A tryptophan near the start of the target chain marked the binding site, offering a broad ring for nonpolar contact and an NH group for hydrogen bonding. The target was a protein from Mycobacteriaceae annotated as tryptophanase, possibly a single domain of it, and the binder was an 86-residue miniprotein that met it with two helices.

Target sequence: MNHGDEQGFAWALAETAEPFLKPAERHWLCVKIGAGDYRGAILELLERFAAADRELPLALAPSLEAWVSGFAGSRYEQRLRSLAVRIRLGPPIPEPIVVAPPPRLVARRP

Starting binder: MSKKREKRREELEELEEILEEFEEAEKKFNKRLARVARKMRSNPSSSVRREFRNLSRMGEKFARHKAEPEEEIREIREALKEEKRR

This is the structural model for those sequences.
Amino acid sequence: MNHGDEQGFAWALAETAEPFLKPAERHWLCVKIGAGDYRGAILELLERFAAADRELPLALAPSLEAWVSGFAGSRYEQRLRSLAVRIRLGPPIPEPIVVAPPPRLVARRP
Amino acid sequence: MSKKREKRREELEELEEILEEFEEAEKKFNKRLARVARKMRSNPSSSVRREFRNLSRMGEKFARHKAEPEEEIREIREALKEEKRR
């Protein structure tokens, strides 16, 4: 896995976790990501998802699996696999309602 | 000084520390971006183009997230000014 994919995963986790992070906690995580400590930020965010019993969006599950797989054979693999199993996945994304183009006006009525 | 005022000053101090670290991270990021921009000018291979797009996109995210503590600092400073007038 590459730095660009890991960086993107870190930002996606941080933005998804916003509703259950205190502002200062989120700011420190963003500093960590901006400074290039993607692994430290991802680990902390995953621990926060598990501890808060929050669902990880299903769209991020492939990224989680890819990230954990990067530790295969390392001394950390078992711990990270255990952590990943504790994180619940959210429901599938609802089917898109845009089979026909939506109205192009600025109004976005339900 | 009230307990509310002291809590606000403590919060401000942490946010100012956070912003200092954002600025240090930004310096490191800008050095990486400058290095990749030089590669783009001399030899824009597909991997260099991908790295440049990636860094540019992440820079936009970083800037958006940095704006949040900046706004929070502004709000707390205004609140402290109102308390002082009383």
């Amino acid at each position: 896995m590459n730095h660009g994919d890991e960086q993107g995963f870190a930002w996606a986790l941080a933005e998804t976790a916003e509703p259950f992070l205190k502002p200062a906690e989120r700011h420190w995580l963003c500093v960590k990501i901006g400074a290039g400590d993607y692994r430290g930020a991802i680990l902390e965010l995953l621990e926060r998802f598990a501890a808060a019993d929050r669902e990880l969006p299903l769209a991020l599950a492939p990224s989680l699996e890819a990230w954990v797989s990067g530790f295969a054979g390392s001394r950390y693999e078992q711990r990270l696999r255990s952590l990943a199993v504790r994180i619940r996945l959210g429901p599938p994304i609802p089917e898109p309602i845009v089979v026909a183009p939506p109205p192009r006006l600025v109004a976005r009525r339900p | 000084m009230s307990k509310k005022r002291e809590k606000r000053r403590e919060e401000l101090e942490e946010l100012e520390e956070i912003l200092e670290e954002f600025e240090e991270a930004e310096k490191k990021f800008n050095k990486r971006l400058a290095r990749v921009a030089r590669k783009m000018r001399s030899n824009p291979s597909s991997s260099v183009r991908r790295e440049f797009r990636n860094l540019s996109r992440m820079g936009e995210k970083f800037a958006r997230h940095k704006a949040e503590p900046e706004e929070e600092i502004r709000e707390i400073r205004e609140a402290l000014k109102e308390e002082k007038r009383r």

All structures and binding changes were computed, with each variant judged by its predicted interface rather than by measurement. Mutations were always made in the binder, and each variant was compared with the baseline, the best design up to that point.

## Variant 1: R9E + M58N

Binder R9, on the first helix, had no lasting target contact, while M58, on the second, lay against target Q7 and W11. With R9E + M58N in place, the binder was predicted to outperform the starting design, and it became the baseline.

E9 remained free. N58 kept the Q7 contact and hydrogen-bonded to W11, and the backbone of binder N54 bonded to Q7, although binder R32 lost its bond to target Y38. A small amide plausibly suited the indole NH, but the two mutations were not separated.

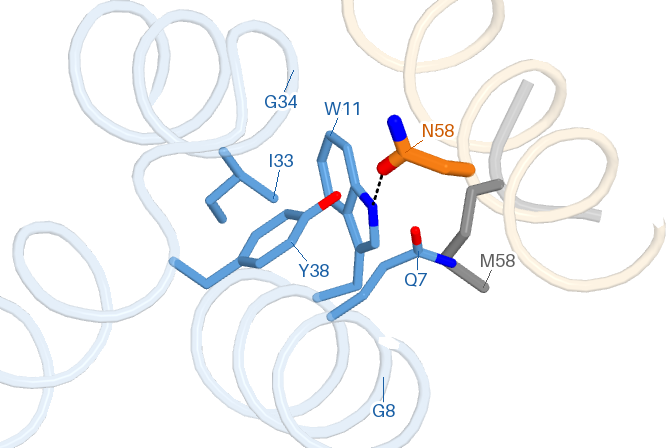
M58N near target Q7, W11, G34 and Y38, with the old side chain gray, the new one orange and target residues blue. Throughout, dashed lines are the polar contacts of just the one model drawn; the text follows the consensus of the predictions, so the two can differ.

## Variant 2: I18E + E68D

Binder I18 nestled among target A24, H27 and W28. Binder E68 formed a salt bridge with target R26, close to the like charge of target E18. The predicted result of I18E + E68D was much poorer binding.

The complex could not be modelled reliably. Placing a carboxylate among largely nonpolar surfaces was the likelier problem, though the shorter acid at 68 may have contributed.

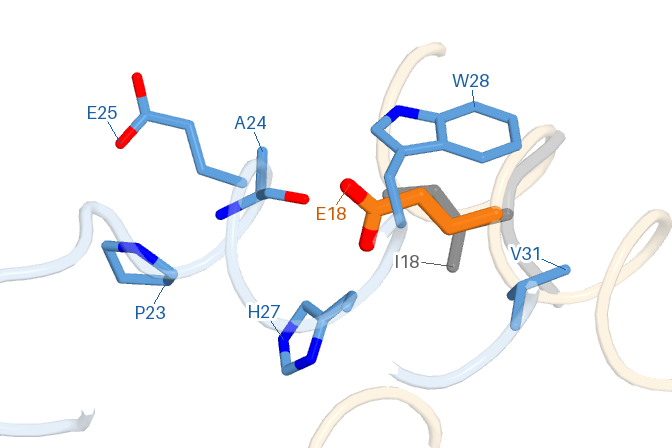
I18E, laid onto the baseline pose, near target A24, H27, W28 and V31.

## Variant 3: F22Y + E72Y

Binder F22 rested on target C30 and V31, and binder E72 hydrogen-bonded to target H27. There was reason to expect that F22Y + E72Y made binding far weaker.

Y22 kept its nonpolar partners and bonded to H27, whereas Y72 had no lasting contact. Binder E14 also lost its hydrogen bond to target W28. The new hydroxyl may have been a poor substitute for glutamate beside H27, but either mutation could have been responsible.

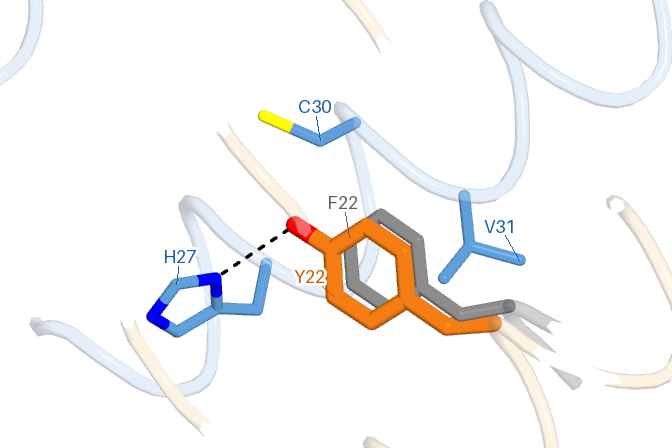
F22Y beside target H27, C30 and V31.

## Variant 4: L15M + I18L

Binder L15 only grazed target H27, while I18 touched target A24, H27 and W28. With L15M + I18L in place, the binder was predicted to underperform the baseline by a wide margin.

M15 was as peripheral as before. L18 no longer reached A24, and binder E14 and E17 both lost contact with W28. Leucine branches farther from the backbone than isoleucine, so this patch may have required a particular shape as well as nonpolar character.

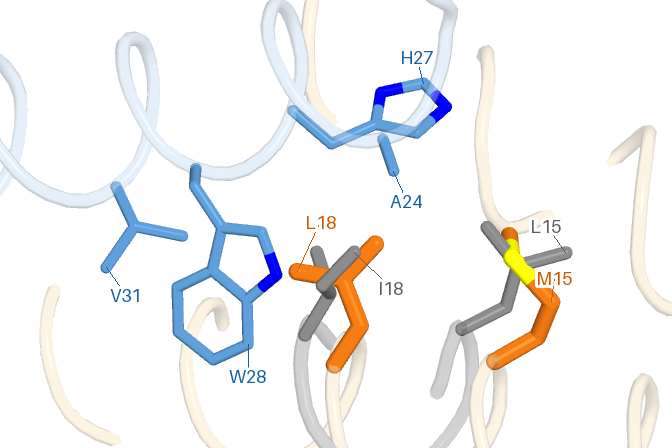
I18L and L15M near target A24, H27, W28 and V31.

## Variant 5: H65E

Binder H65 touched target W11, E15 and C30 and hydrogen-bonded to E15. For H65E, the prediction came down to much poorer binding.

E65 retained W11 and C30 and formed a salt bridge with target R26. However, both it and binder K61 lost contact with E15, and binder E14 lost its bond to target W28. An acid near E15 may have disturbed the fit of this particular baseline.

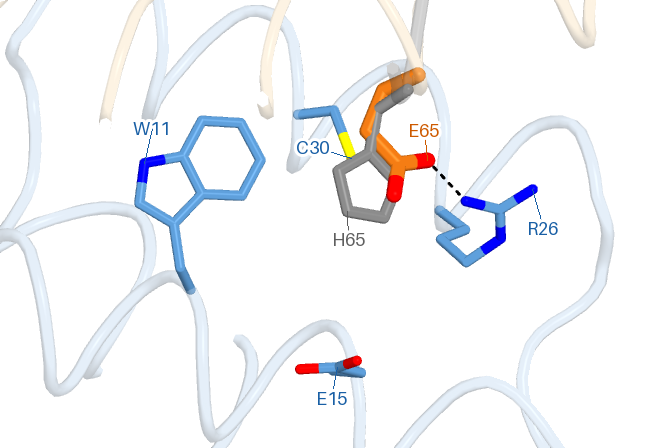
H65E among target W11, E15, R26 and C30.

## Variant 6: R85A

Binder R85, near the end of the second helix, made no persistent target contact. R85A was expected to make binding neither stronger nor weaker. Alanine made no contact either, consistent with a position remote from the interface.

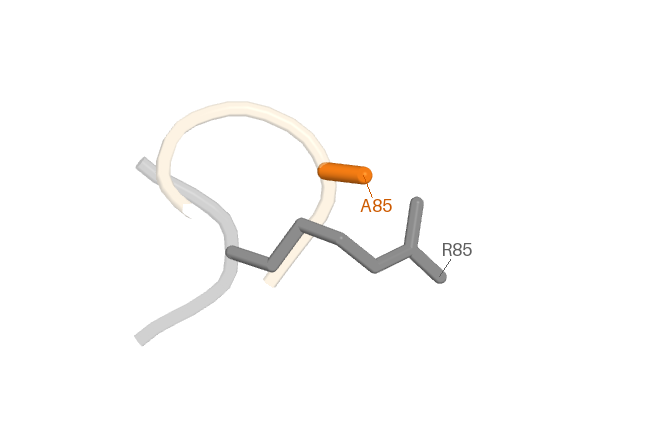
R85A, with no target residue close enough to be drawn.

## Variant 7: K61M + H65K

Binder K61 lay along target W11 and formed a salt bridge with target E15, the hydrogen-bond partner of binder H65. With K61M + H65K in place, the binder roughly matched the baseline in predicted binding.

M61 kept only W11, while K65 touched W11 and C30 and paired with target E15 and E18. The positive charge had in effect moved one helical turn, which may have preserved the balance. Binder E14 again lost its bond to target W28, so that loss alone seemed affordable.

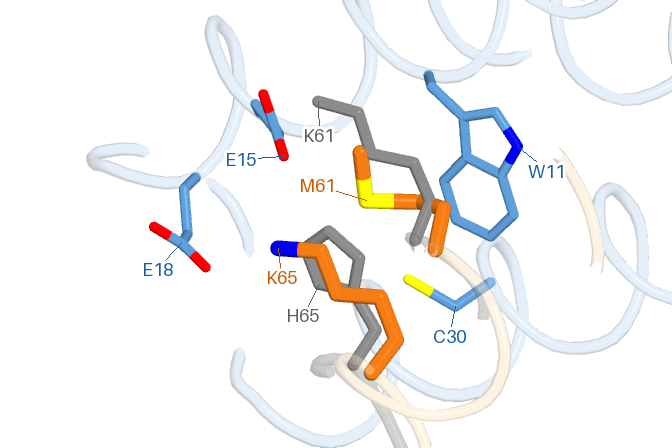
H65K and K61M facing target W11, E15, E18 and C30.

## Variant 8: K61W + H65R

In the baseline, binder K61 and H65 both contacted target W11 and E15. The computed verdict on K61W + H65R was poorer binding.

W61 touched W11, but R65 retained only target C30 and approached the like charge of target R26. Neither engaged E15, and binder F62 lost contact with W11. Bulky side chains may have crowded this region while introducing repulsion.

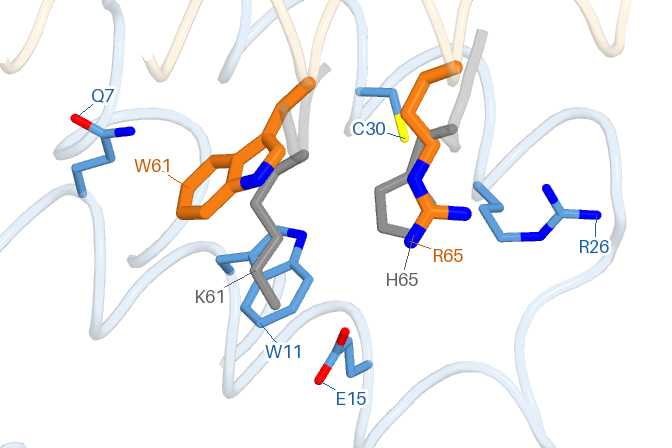
H65R and K61W near target Q7, W11, E15, R26 and C30.

## Variant 9: K61G + H65I

The same binder pair, K61 and H65, supplied the polar bonds to target E15 and flanked target W11. There was reason to expect that K61G + H65I weakened binding greatly.

No dependable arrangement of the complex emerged. Neither new side chain could bond to E15, and glycine tends to destabilize helices, so both the contacts and their scaffold may have suffered.

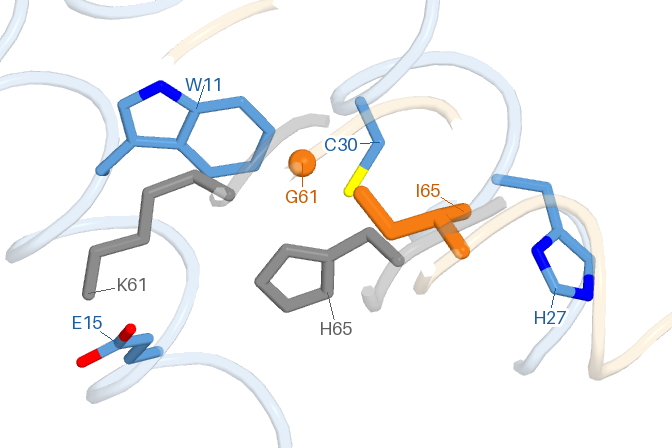
H65I and K61G near target W11, E15, H27 and C30.

## Variant 10: E16L + A25V

On the binder's first helix, E16 had no regular target partner and A25 touched target A35. With E16L + A25V in place, the binder was predicted to outperform the baseline, and both mutations were carried forward.

L16 stayed out of contact. V25 reached target G34 as well as A35, and binder N58 gained a hydrogen bond to the G34 backbone. Glycine and alanine leave room on a helix surface, which valine probably filled better, although it was not tested alone.

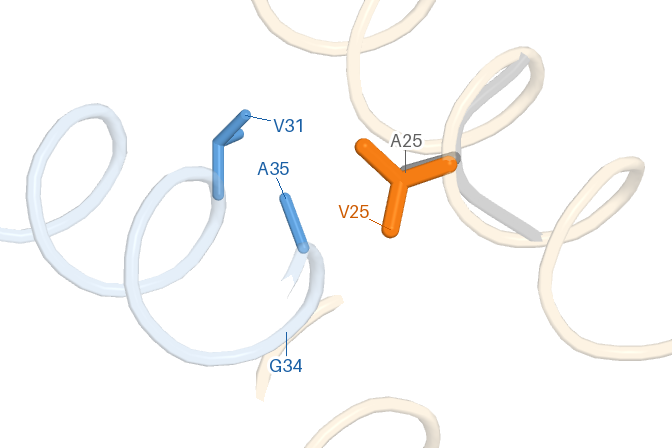
A25V against target V31, G34 and A35, with the old binder laid onto the new pose.

## Variant 11: F29Q

Binder F29, one turn beyond V25, had no stable contact with the target. The predicted result of F29Q was improved binding, and this variant became the baseline.

Q29 hydrogen-bonded to the backbone of target G34. Binder N58 also bonded to target Y38, and binder F62 gained contact with target C30 and V31. Replacing an unengaged ring with a flexible polar side chain may have let both helices settle more closely.

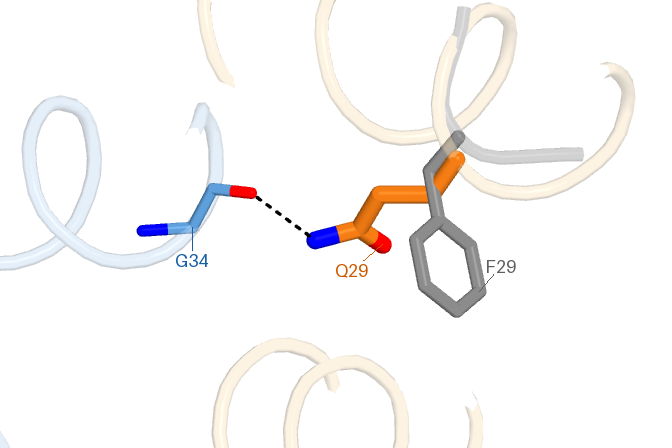
F29Q beside target G34.

## Variant 12: H65E + P69V

Binder H65 still lay among target W11, E15 and C30, and binder P69 touched target H27. H65E + P69V was expected to leave binding about as strong as before.

E65 kept C30, paired with target R26 and hydrogen-bonded to H27, which V69 also touched. Binder N58 lost its bond to target Y38. H65E had been costly alone in an earlier baseline, so either V69 or the intervening mutations apparently cushioned it.

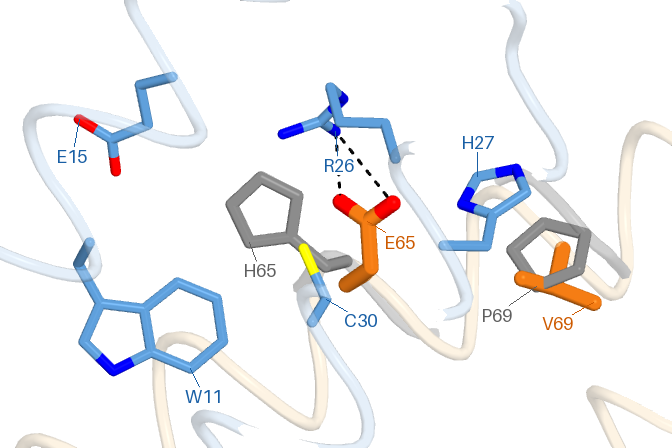
H65E and P69V near target W11, E15, R26, H27 and C30.

## Variant 13: E14D + Q29E

Binder E14 hydrogen-bonded to target W28, and binder Q29 to the backbone of target G34. With E14D + Q29E in place, the binder was predicted to match the baseline.

Both bonds disappeared: D14 had no lasting contact, and E29 merely brushed G34 and A35. Binder N58, perhaps compensating, gained contact with target Y38 and a bond to the backbone of target I33. The benefit of F29Q may therefore have owed as much to removing phenylalanine as to the new bond.

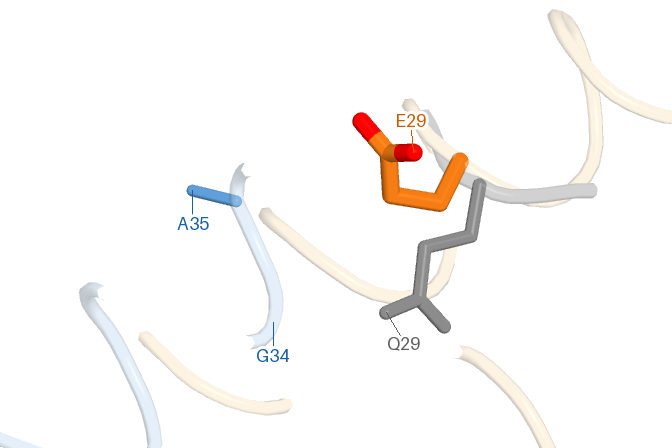
Q29E next to target G34 and A35.

## Variant 14: E21K

Binder E21 leaned against target W28 and V31. For E21K, the computed outcome was essentially unaffected binding. K21 kept both partners, suggesting that the carbon stem shared by glutamate and lysine mattered more than the terminal charge.

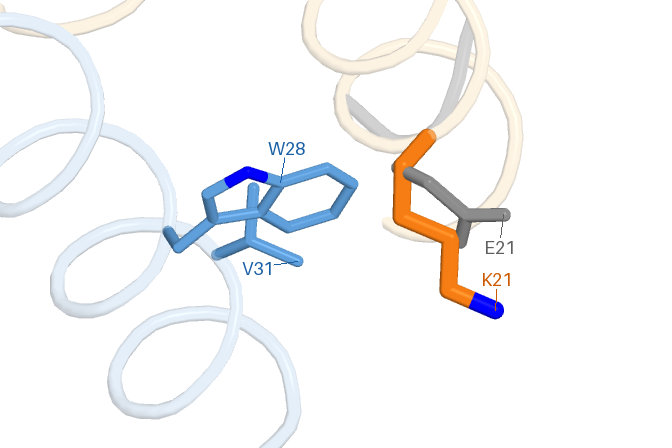
E21K alongside target W28 and V31.

## Variant 15: E17L + K27V

Binder E17 lay against target W28, while binder K27 had no persistent contact. There was reason to expect that E17L + K27V made binding neither stronger nor weaker. L17 only skimmed W28 and V27 stayed clear of the target, so the added nonpolar surface apparently found little to cover.

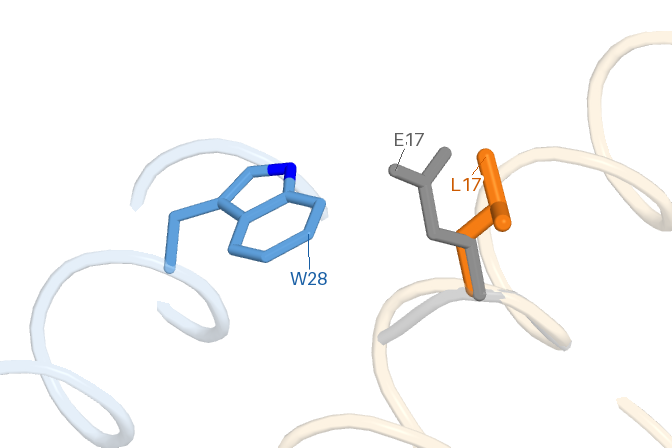
E17L beside target W28.

## Variant 16: K61M

Binder K61 touched target W11 and formed its salt bridge with target E15. With K61M alone in place, the binder again matched the baseline in the prediction.

M61 preserved the W11 contact without the bridge, and binder N58 gained further hydrogen bonds. With binder H65 still bonded to E15, a flexible side chain along the indole seemed sufficient.

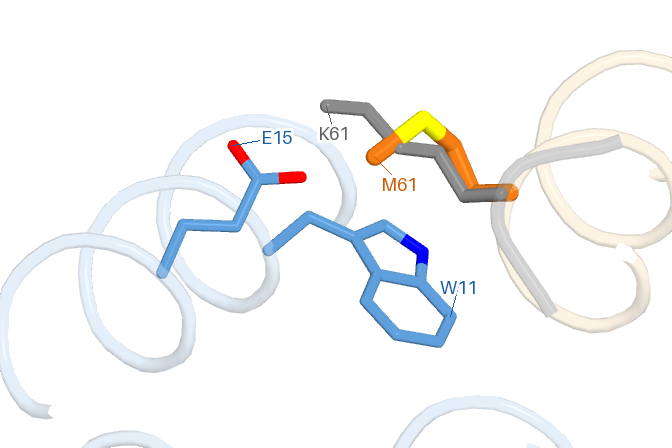
K61M near target W11 and E15.

## Variant 17: N58H + P69L

Binder N58 touched target Q7 and hydrogen-bonded to target W11, Y38 and the G34 backbone. Binder P69 rested on target H27. The predicted result of N58H + P69L was poorer binding.

H58 made extensive contacts with Q7, W11, I33, G34 and Y38, and L69 kept H27. Yet binder F62 lost target C30 and V31. Either larger side chain may have propped the second helix away, trading central nonpolar packing for contacts at the edge.

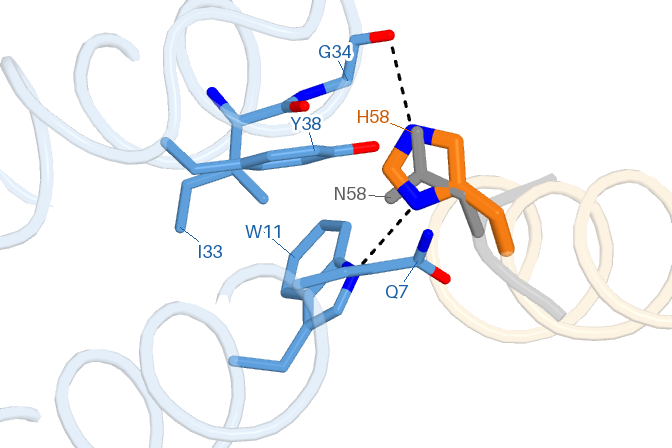
N58H among target Q7, W11, I33, G34 and Y38.

## Variant 18: H65E + E68R

Binder H65 bonded to target E15, while binder E68 paired with target R26 near target E18. H65E + E68R was expected to leave binding much as it was.

E65 touched target W11 and C30 and took over the bridge to R26. R68 paired with E18, though it lay near the positive R26. The exchange may have balanced out. E65 had now been tolerated with different companion mutations, suggesting that its earlier penalty depended on context.

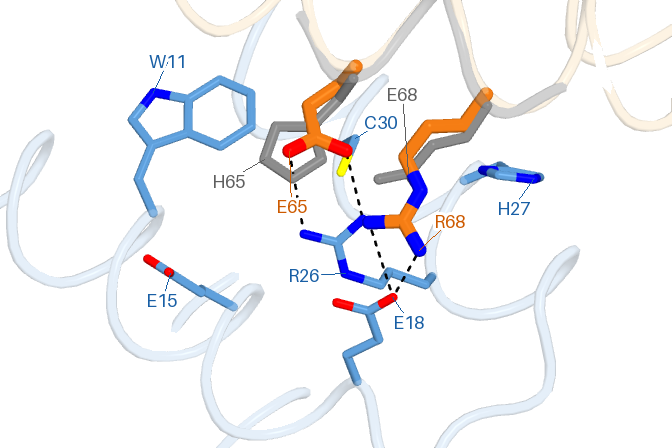
H65E and E68R near target W11, E15, E18, R26, H27 and C30.

## Variant 19: E68R

Binder E68 sat between opposite charges, attracted by target R26 and repelled by target E18. With E68R alone in place, the binder was predicted to match the baseline. R68 bridged to E18 and lay against R26, so attraction and repulsion had simply changed partners, probably with little net effect.

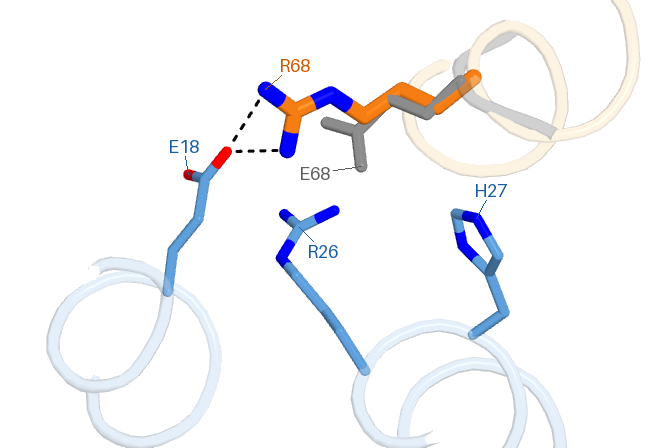
E68R near target E18, R26 and H27.

## The final design

Variant 11 was the best overall, carrying R9E + E16L + A25V + F29Q + M58N. Its interface was modelled with confidence, and its predicted binding was far better than that of the starting design.

Final binder: MSKKREKREEELEELLEILEEFEEVEKKQNKRLARVARKMRSNPSSSVRREFRNLSRNGEKFARHKAEPEEEIREIREALKEEKRR

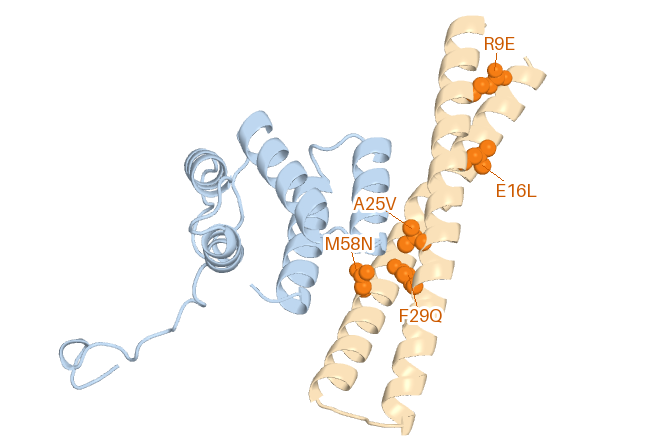
The final complex, with the target pale blue, the binder pale orange and side chains that differ from the start as orange spheres.

## What the predictions favored

The predictions favored a nonpolar center: binder I18 against target A24, H27 and W28, F22 and F62 over target C30 and V31, and a compact valine at 25 against target G34 and A35. Polar side chains bordered it, with binder N58 bonding to target W11, G34 and Y38, glutamine or glutamate at 29, and E72 bonding to target H27. Much of this evidence came from paired mutations, and F62 was never varied.

Beside target W11 and E15, binder 61 accepted lysine or methionine, and 65 accepted histidine or, with M61, lysine. Glutamate at 65 was tolerated only in some backgrounds. Positions 21 and 68 accepted either charge.

The combinations to avoid included those that charged or reshaped I18, placed tyrosines at 22 and 72, put bulky residues or glycine and isoleucine at 61 and 65, or enlarged 58 and 69 together. Additional contacts brought no predicted benefit when they came at the expense of the central packing.